# Nanobody designs against a Symploca histidine phosphatase family protein

The target was a histidine phosphatase family protein from an unclassified Symploca.

Target sequence: MTENWTVIHFVRHGEVFNPGNIYYGRLMGFPLSHLGREKLSCTKDYFQQNSIAAIYRSPQLRTQQTAEIIKENQPSGSIFTTDLLNEVHSPYDGRPLDELKAIDFDVYTGSSREFEQPNDVLSRGLAFIRGICTGHISQEVIAVTHGDLIAFIRLWAEKKECTPANKADIYKNSLNYGSITTLTFEPKPSAQLIDWKYVDPTIDN

Starting nanobody, numbered sequentially along the chain: QVQLQESGGGLVQAGGSLRLSCAVSGITITDYPMYWYRQAPGKQRELVAIIVTDAFKLYADSAKGRFTISRDNTKNTVYLQMDNLKPEDTAVYYCNARTSSGNYWGQGTQVTVSS

In silico complex, binder last:
């Protein structure tokens, strides 16, 4: 029996050129660094044997550039842009990274209502997953996005509370630039998560 | 017998428009997502657009803003309206249905965009 599972490979964008050492968030003008581009060859090559039906990406330049590198080995994988994969909308865009490090990148606690909370980010990540499970039955897709969105999806997959502290714990030993978090789902109508796995192709190569 | 038959291709000058049709028999198009793919010379087939419902449609970046996928449920037919065509849109366009019983393709319709 051929399996009818839907597979979503969440990829964290490559390292960003950031000489000002700021929290770039949703700011324009932050491309991948030279090293970030070089290391993404490992991520691109990881998918060499996969038949990728589509590559989805966040609207940010760094995710666009990451998706384009991955597409070099995926001639059939068209690129689709979606706001559901966007970086966190937070009050910290443009702030010095040292300030963010001091709060362990908790951009959520104490922010005003116009900014996203962890469950807002998770909610749009789950909406994306539903869209893929509906529109890509029995296919594999790549979703190029940002660390916090992947972390909250991971917490959801692990049945852990979606909090800034639990998100920070995910970053301790995972979510390196160019890393891959793969989720496997049963086909609709069930669309239940079957399994997930984490790979850093720069180390696991 | 699931059958998909594309039509509406042809030669058009850059900036022009074409409407592709995919007549479907053997399944009801509202029961399954429907897809348009294209294959340019020397390239692999790539996904262009998906329609799941009239309110849920997805477009590749290369098509977004220029192409519109739609359907007429009374005719069991899917459409791809292609506007502001460019030479890089030159390809054979295929209609596709992915169902529990199989993955079905039309024979394709040639679109050629001259500069």
């Amino acid at each position: 029996m051929t399996e009818n599972w839907t597979v979503i490979h969440f990829v964290r964008h490559g390292e960003v050129f950031n000489p000002g050492n700021i929290y770039y968030g949703r700011l324009m003008g932050f491309p991948l660094s030279h090293l970030g581009r070089e290391k993404l060859s490992c991520t691109k090559d990881y998918f060499q044997q996969n038949s990728i039906a589509a590559i989805y990406r966040s609207p940010q330049l760094r995710t666009q550039q990451t998706a384009e590198i991955i597409k070099e080995n995926q001639p059939s994988g068209s690129i689709f842009t979606t706001d559901l994969l966007n970086e966190v909308h937070s009050p910290y865009d443009g702030r010095p990274l040292d300030e963010l490090k001091a709060i362990d990148f908790d951009v959520y606690t104490g922010s005003s209502r116009e900014f996203e909370q962890p469950n807002d980010v998770l909610s749009r990540g789950l909406a994306f997953i539903r869209g893929i499970c509906t529109g890509h039955i029995s296919q594999e897709v790549i979703a190029v996005t940002h660390g916090d969105l992947i972390a909250f999806i991971r917490l959801w997959a692990e049945k852990k509370e979606c909090t800034p502290a639990n998100k920070a714990d995910i970053y301790k030993n995972s979510l390196n630039y160019g890393s891959i978090t793969t989720l496997t789902f049963e086909p609709k109508p069930s669309a239940q998560l079957i399994d997930w796995k984490y790979v850093d192709p720069t180390i696991d190569n | 017998q699931v059958q998909l038959q594309e039509s509406g291709g042809g030669l058009v000058q850059a900036g022009g428009s074409l409407r592709l049709s995919c007549a479907v028999s053997g399944i009801t198009i509202t029961d399954y997502p429907m897809y348009w793919y294209r294959q340019a010379p020397g390239k692999q087939r790539e996904l262009v657009a998906i329609i799941v419902t009239d309110a849920f449609k997805l477009y590749a970046d290369s098509a977004k803003g220029r192409f519109t996928i739609s359907r007429d449920n009374t005719k069991n037919t899917v459409y791809l309206q292609m506007d502001n065509l460019k030479p890089e849109d030159t390809a054979v366009y295929y209609c596709n249905a992915r169902t529990s019983s199989g993955n079905y393709w039309g024979q394709g319709t040639q679109v050629t965009v001259s500069s």

All structures and effects on binding described here were computed, not measured.

## Design 1: tyrosine 35 to arginine, phenylalanine 56 to threonine

In the starting nanobody, Tyr35 of CDR1 lay against the target's Gly135 and hydrogen-bonded to its backbone, while Phe56 of CDR2 rested on the target's Gly131. Mutating both left predicted binding about the same, and the starting design remained the running best.

Arg35 kept the backbone bond and added one to target Gln139. However, Thr56 made no steady contact, and framework Arg45 lost its backbone bond to target Ser76. These changes may have offset one another.

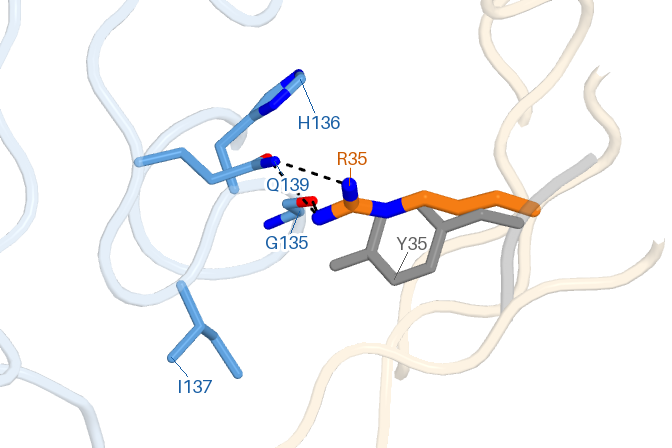
Tyrosine 35 to arginine beside target Gly135, His136, Ile137 and Gln139, with the old side chain gray, the new one orange and the target's residues blue. The close-ups each come from a single predicted structure, whose polar contacts are dashed; the text counts only contacts that most of the models share.

## Design 2: phenylalanine 56 to isoleucine, serine 100 to threonine

The nanobody's Phe56 touched target Gly131, whereas Ser100 in CDR3 had no regular partner. The pair of mutations gave a predicted gain and became the running best.

Neither Ile56 nor Thr100 touched the target consistently, so the contacts did not explain the gain, and neither mutation could be credited alone.

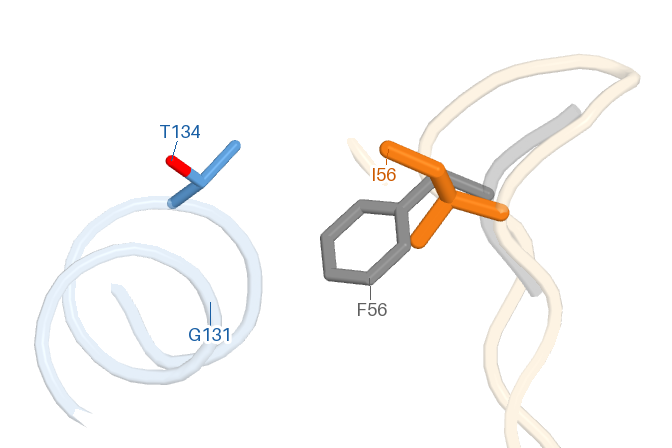
Phenylalanine 56 to isoleucine near target Gly131 and Thr134.

## Design 3: proline 33 to glutamine

Pro33 in CDR1 sat against Ile137, on a target loop. Glutamine here caused a large predicted loss and was discarded.

No reliable binding arrangement emerged. Proline's compact ring probably both suited the nonpolar isoleucine and restrained the CDR1 backbone, which a flexible, polar side chain would do less well.

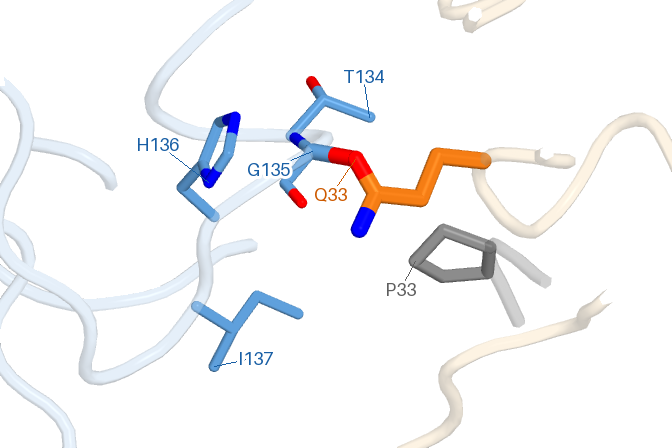
Proline 33 to glutamine beside target Thr134, Gly135, His136 and Ile137.

## Design 4: arginine 98 to histidine

Arg98 in CDR3 hydrogen-bonded to the backbone of target Ile137 and leaned on target Gln139. With histidine, predicted binding was essentially unchanged, and design 2 stayed the running best.

His98 reproduced both interactions, suggesting that arginine's length and full positive charge were dispensable.

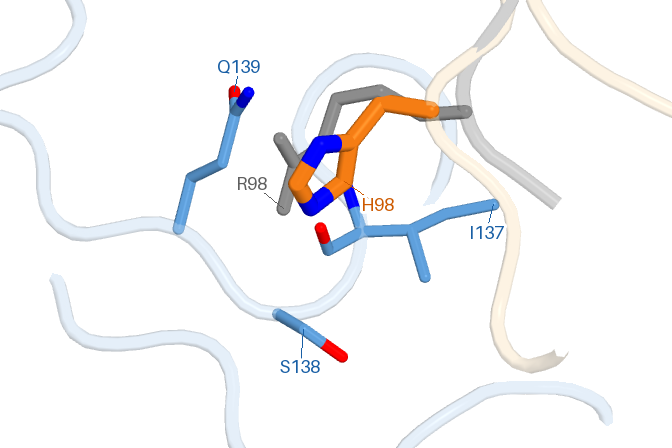
Arginine 98 to histidine next to target Ile137, Ser138 and Gln139.

## Design 5: lysine 57 to arginine, leucine 58 to phenylalanine

In CDR2, Lys57 had no lasting target contact, while Leu58 nestled against the target's strand residues Tyr56 and Phe80. Together the mutations were predicted to stabilize the complex, giving a new running best.

Arg57 also stayed clear of the target. Phe58 kept target Tyr56 and, in place of Phe80, reached Thr82, Phe128, Gly131 and Ile132. Elsewhere, the nanobody's Pro33 shifted from Ile137 to Thr134, and its Gln44 and Arg45 lost contacts with target Pro75 and Ser76. The larger ring plausibly filled a mostly hydrophobic patch better, though its effect was not separated from that of Arg57.

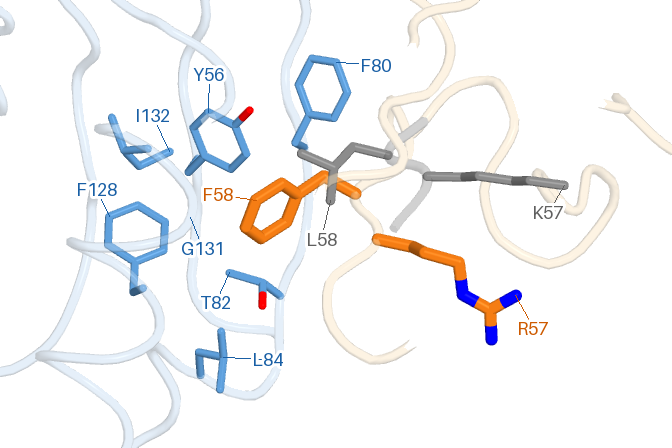
Leucine 58 to phenylalanine and lysine 57 to arginine, with target Tyr56, Phe80, Thr82, Leu84, Phe128, Gly131 and Ile132.

## Design 6: valine 52 to threonine

Val52 in CDR2 lay on a target helix at Gly131 and Thr134. Predicted binding was stronger with threonine, and this design took over as the running best.

Thr52 retained both contacts, reached Gly135 and hydrogen-bonded to Thr134. The nanobody's Asp54 also formed a salt bridge with target Arg130, its Ile50 met Phe80, and its Pro33 regained Ile137, although Phe58 let go of Thr82. Threonine is close to valine in shape, so its hydroxyl probably added a bond without spoiling the fit.

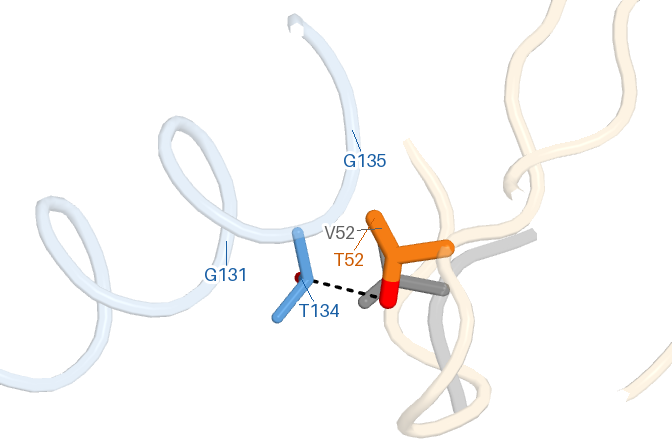
Valine 52 to threonine against target Gly131, Thr134 and Gly135.

## Design 7: arginine 98 to asparagine

The nanobody's Arg98 still bonded to the backbone of target Ile137 and lay along Gln139. Asparagine produced a predicted gain and was carried into the running best.

Asn98 preserved the backbone bond but rested on Ile137 instead of Gln139, which now hydrogen-bonded to the nanobody's Tyr35. In CDR2, Thr53 gained a backbone-to-backbone bond with target Thr134 and Asp54 settled against that residue, while Ile50 left His136. The smaller side chain may have let the nanobody sit more snugly.

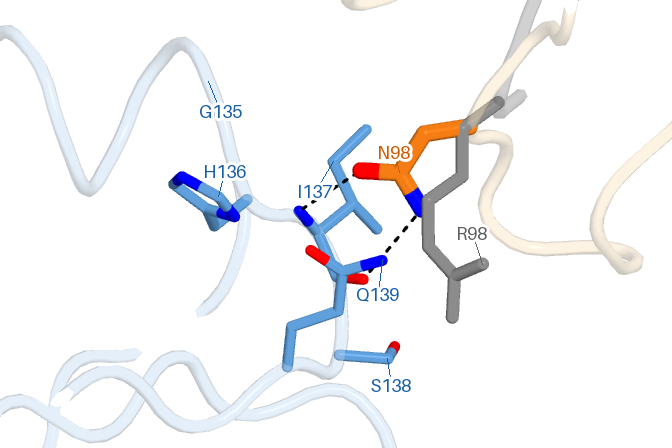
Arginine 98 to asparagine beside the target stretch from Gly135 to Gln139.

## Design 8: threonine 52 to alanine, threonine 99 to leucine

The nanobody's Thr52 hydrogen-bonded to target Thr134 and touched both it and Gly135, while Thr99 in CDR3 only grazed Ile137. The two mutations were predicted to destabilize the complex and were not kept.

Ala52 merely touched Thr134, and Leu99 found no steady partner. The nanobody's Asp54 picked up a hydrogen bond to Thr134, but its Tyr35 and Asn98 lost theirs to Gln139 and Ile137. Removing the hydroxyl at 52 was a likely cause, though Leu99 may have disturbed neighboring Asn98.

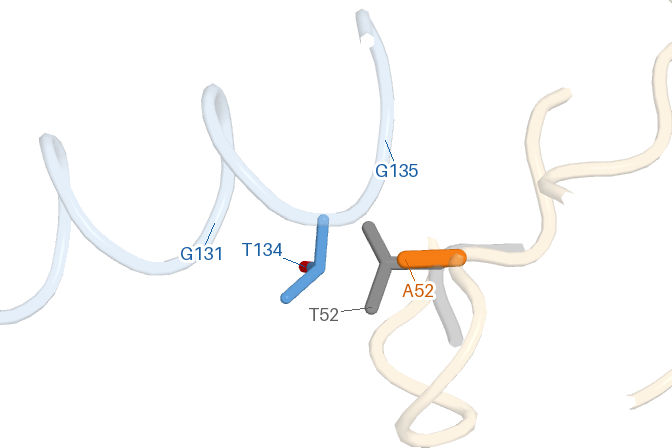
Threonine 52 to alanine near target Gly131, Thr134 and Gly135.

## Design 9: threonine 52 to leucine, threonine 100 to histidine

In the running best, Thr52 held target Thr134 and Gly135, and Thr100 brushed target Asn4 and Ile137. Predicted binding became much weaker with these mutations, so design 7 stood.

The nanobody could not be placed with confidence. Leucine lacks a hydroxyl and may have been too bulky so near the helix, but His100 could also have contributed.

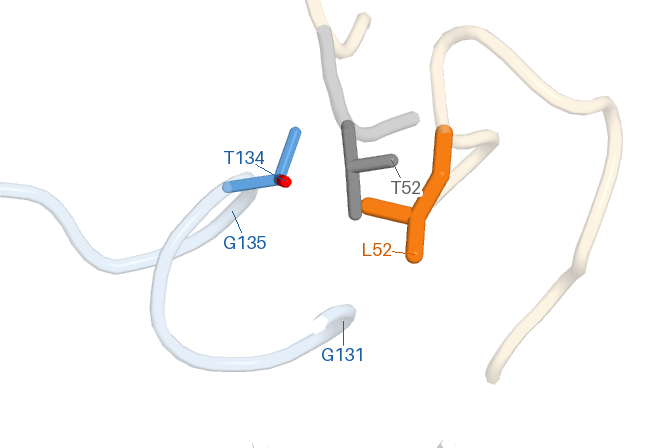
Threonine 52 to leucine facing target Gly131, Thr134 and Gly135.

## Design 10: proline 33 to lysine

By now the nanobody's Pro33 rested on both Gly135 and Ile137 of the target. A large predicted loss followed its mutation to lysine, which was dropped.

As with glutamine, no dependable complex was modelled. A long, charged side chain was probably a poor match for this close, nonpolar contact.

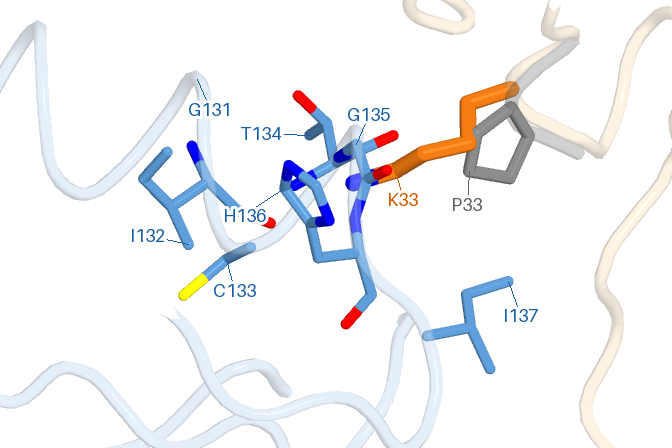
Proline 33 to lysine, laid onto the earlier design's pose, with target residues Gly131 to Ile137.

## Design 11: asparagine 98 to phenylalanine

The nanobody's Asn98 touched target Ile137 and bonded to its backbone. Phenylalanine gave weaker predicted binding, leaving the running best in place.

Phe98 lay against target Gln139 only, and the nanobody's Tyr35 lost its bond to that residue. Arginine, histidine and asparagine could all donate a hydrogen bond to the Ile137 backbone. Phenylalanine's side chain could not, which likely explained the loss.

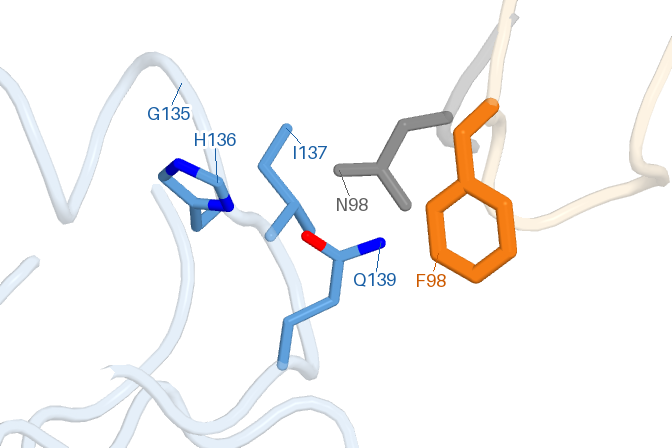
Asparagine 98 to phenylalanine near target Gly135, His136, Ile137 and Gln139.

## Design 12: aspartate 54 to asparagine, isoleucine 56 to tyrosine

In CDR2, Asp54 paired with target Arg130 and touched Thr134, while Ile56 only skimmed Gly131 and Thr134. The result was a predicted loss, and neither mutation was retained.

Asn54 stayed on Thr134 but formed no salt bridge. Tyr56 lay across target Arg130 and Gly131, and framework Asp61 lost contact with target Phe80. The ring's added contact apparently did not make up for the missing charge, though tyrosine itself may have been unfavorable.

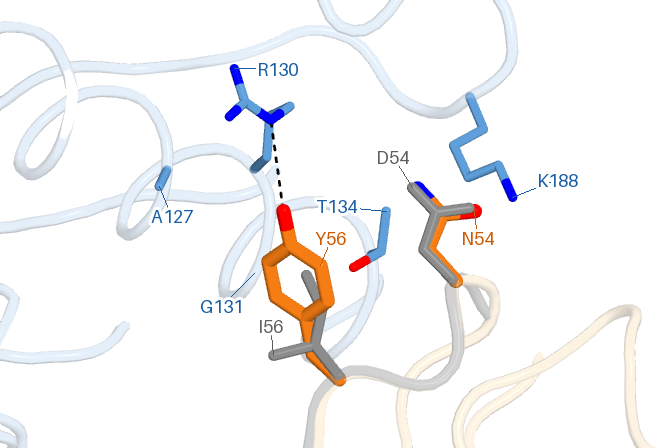
Isoleucine 56 to tyrosine and aspartate 54 to asparagine, with target Ala127, Arg130, Gly131, Thr134 and Lys188.

## Design 13: aspartate 54 to serine, alanine 55 to glycine

The nanobody's Asp54 supplied the salt bridge to target Arg130, while neighboring Ala55 had no steady contact. This combination was predicted to destabilize the complex severely and was set aside.

No trustworthy pose was found. Serine removed the negative charge and glycine may have loosened the CDR2 turn, but their effects could not be separated.

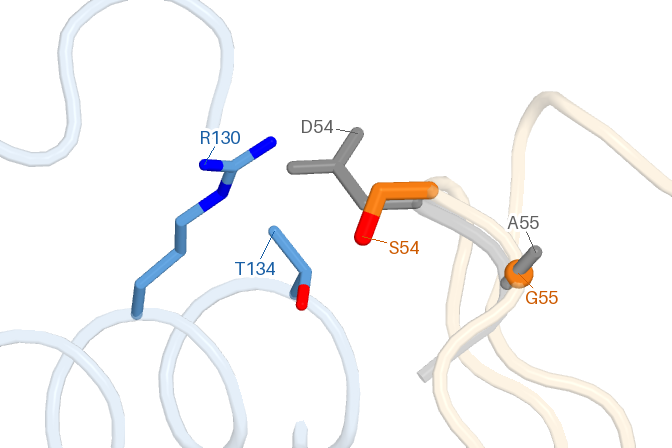
Aspartate 54 to serine and alanine 55 to glycine, laid onto the earlier design's pose, with target Arg130 and Thr134.

## Design 14: proline 33 to tyrosine, threonine 99 to tyrosine

The nanobody's Pro33 sat on target Gly135 and Ile137, and its Thr99 lightly touched Ile137. With both tyrosines, predicted binding was far weaker, and the running best did not change.

The binding arrangement was again uncertain. Crowding by either ring was possible, and the earlier mutations at 33 suggested that losing proline could have been enough.

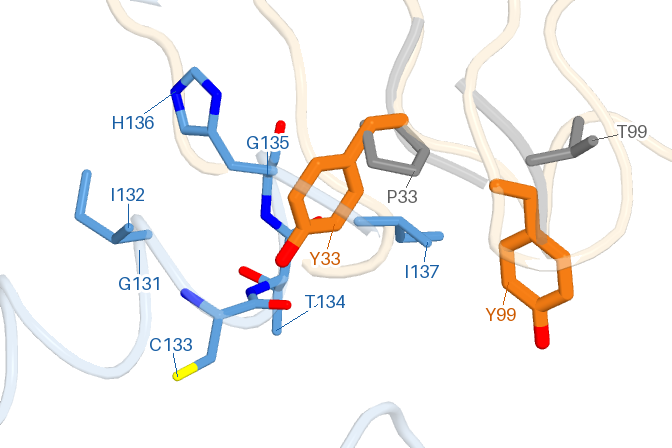
Proline 33 to tyrosine and threonine 99 to tyrosine, laid onto the earlier design's pose, with target residues Gly131 to Ile137.

## Design 15: phenylalanine 58 to leucine, asparagine 98 to arginine

The nanobody's Phe58 contacted target Tyr56, Phe80 and Gly131, and its Asn98 held Ile137. Restoring both starting residues made little difference to predicted binding, and design 7 remained the running best.

Leu58 kept Tyr56 and Phe80. Arg98 bonded to the backbones of target Ile137 and Ser138 and returned to Gln139, which lost its bond to the nanobody's Tyr35. The added Ser138 bond may have compensated, but the contacts did not fully explain why undoing mutations from two earlier gains cost so little.

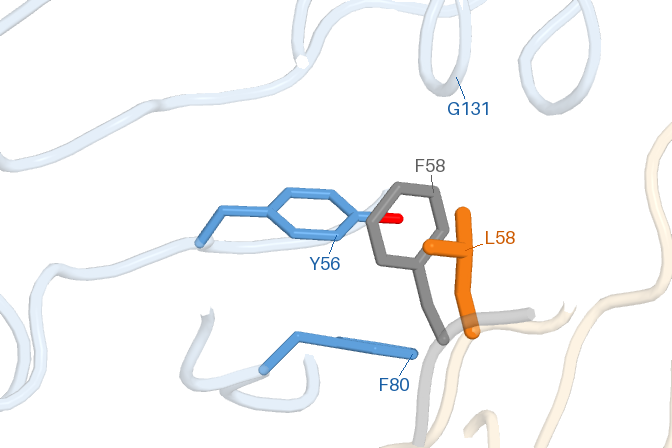
Phenylalanine 58 to leucine against target Tyr56, Phe80 and Gly131.

## The overall best

Design 7 was the best overall, with a confidently modelled interface and far stronger predicted binding than the start. It carried the new residues Thr52, Ile56, Arg57, Phe58, Asn98 and Thr100.

Final sequence: QVQLQESGGGLVQAGGSLRLSCAVSGITITDYPMYWYRQAPGKQRELVAIITTDAIRFYADSAKGRFTISRDNTKNTVYLQMDNLKPEDTAVYYCNANTTSGNYWGQGTQVTVSS

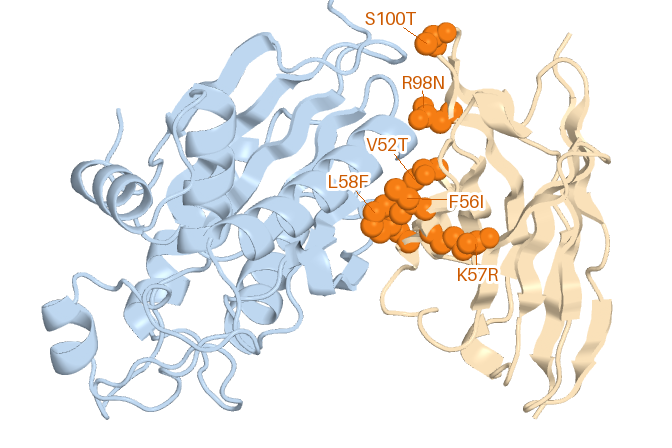
The whole final complex, with the target pale blue, the nanobody pale orange and the side chains that differ from the start as orange spheres.

## What the predictions favored

Along the target's helix and loop from Arg130 to Ile137, the predictions favored compact side chains with well-placed polar groups. These were the nanobody's Pro33 against Gly135 and Ile137, Thr52 bonding to Thr134, and negatively charged Asp54 opposite Arg130. Position 98 called for a hydrogen-bond donor to the Ile137 backbone, with asparagine ahead of arginine in the direct comparison. Tyr35 bonded to Gly135 and Gln139.

The target's Tyr56 and Phe80 suited a hydrophobic residue at nanobody position 58, either phenylalanine or leucine. Framework Leu47, Ala60, Asp61 and Lys64 held the target from Ser78 to Thr81, with Asp61 also pairing with target Arg57, though none of these was mutated.

The predictions argued against replacing Pro33 or putting a nonpolar ring at 98. They also disfavored alanine or leucine at 52 and loss of the charge at 54, although those were only tested alongside other mutations.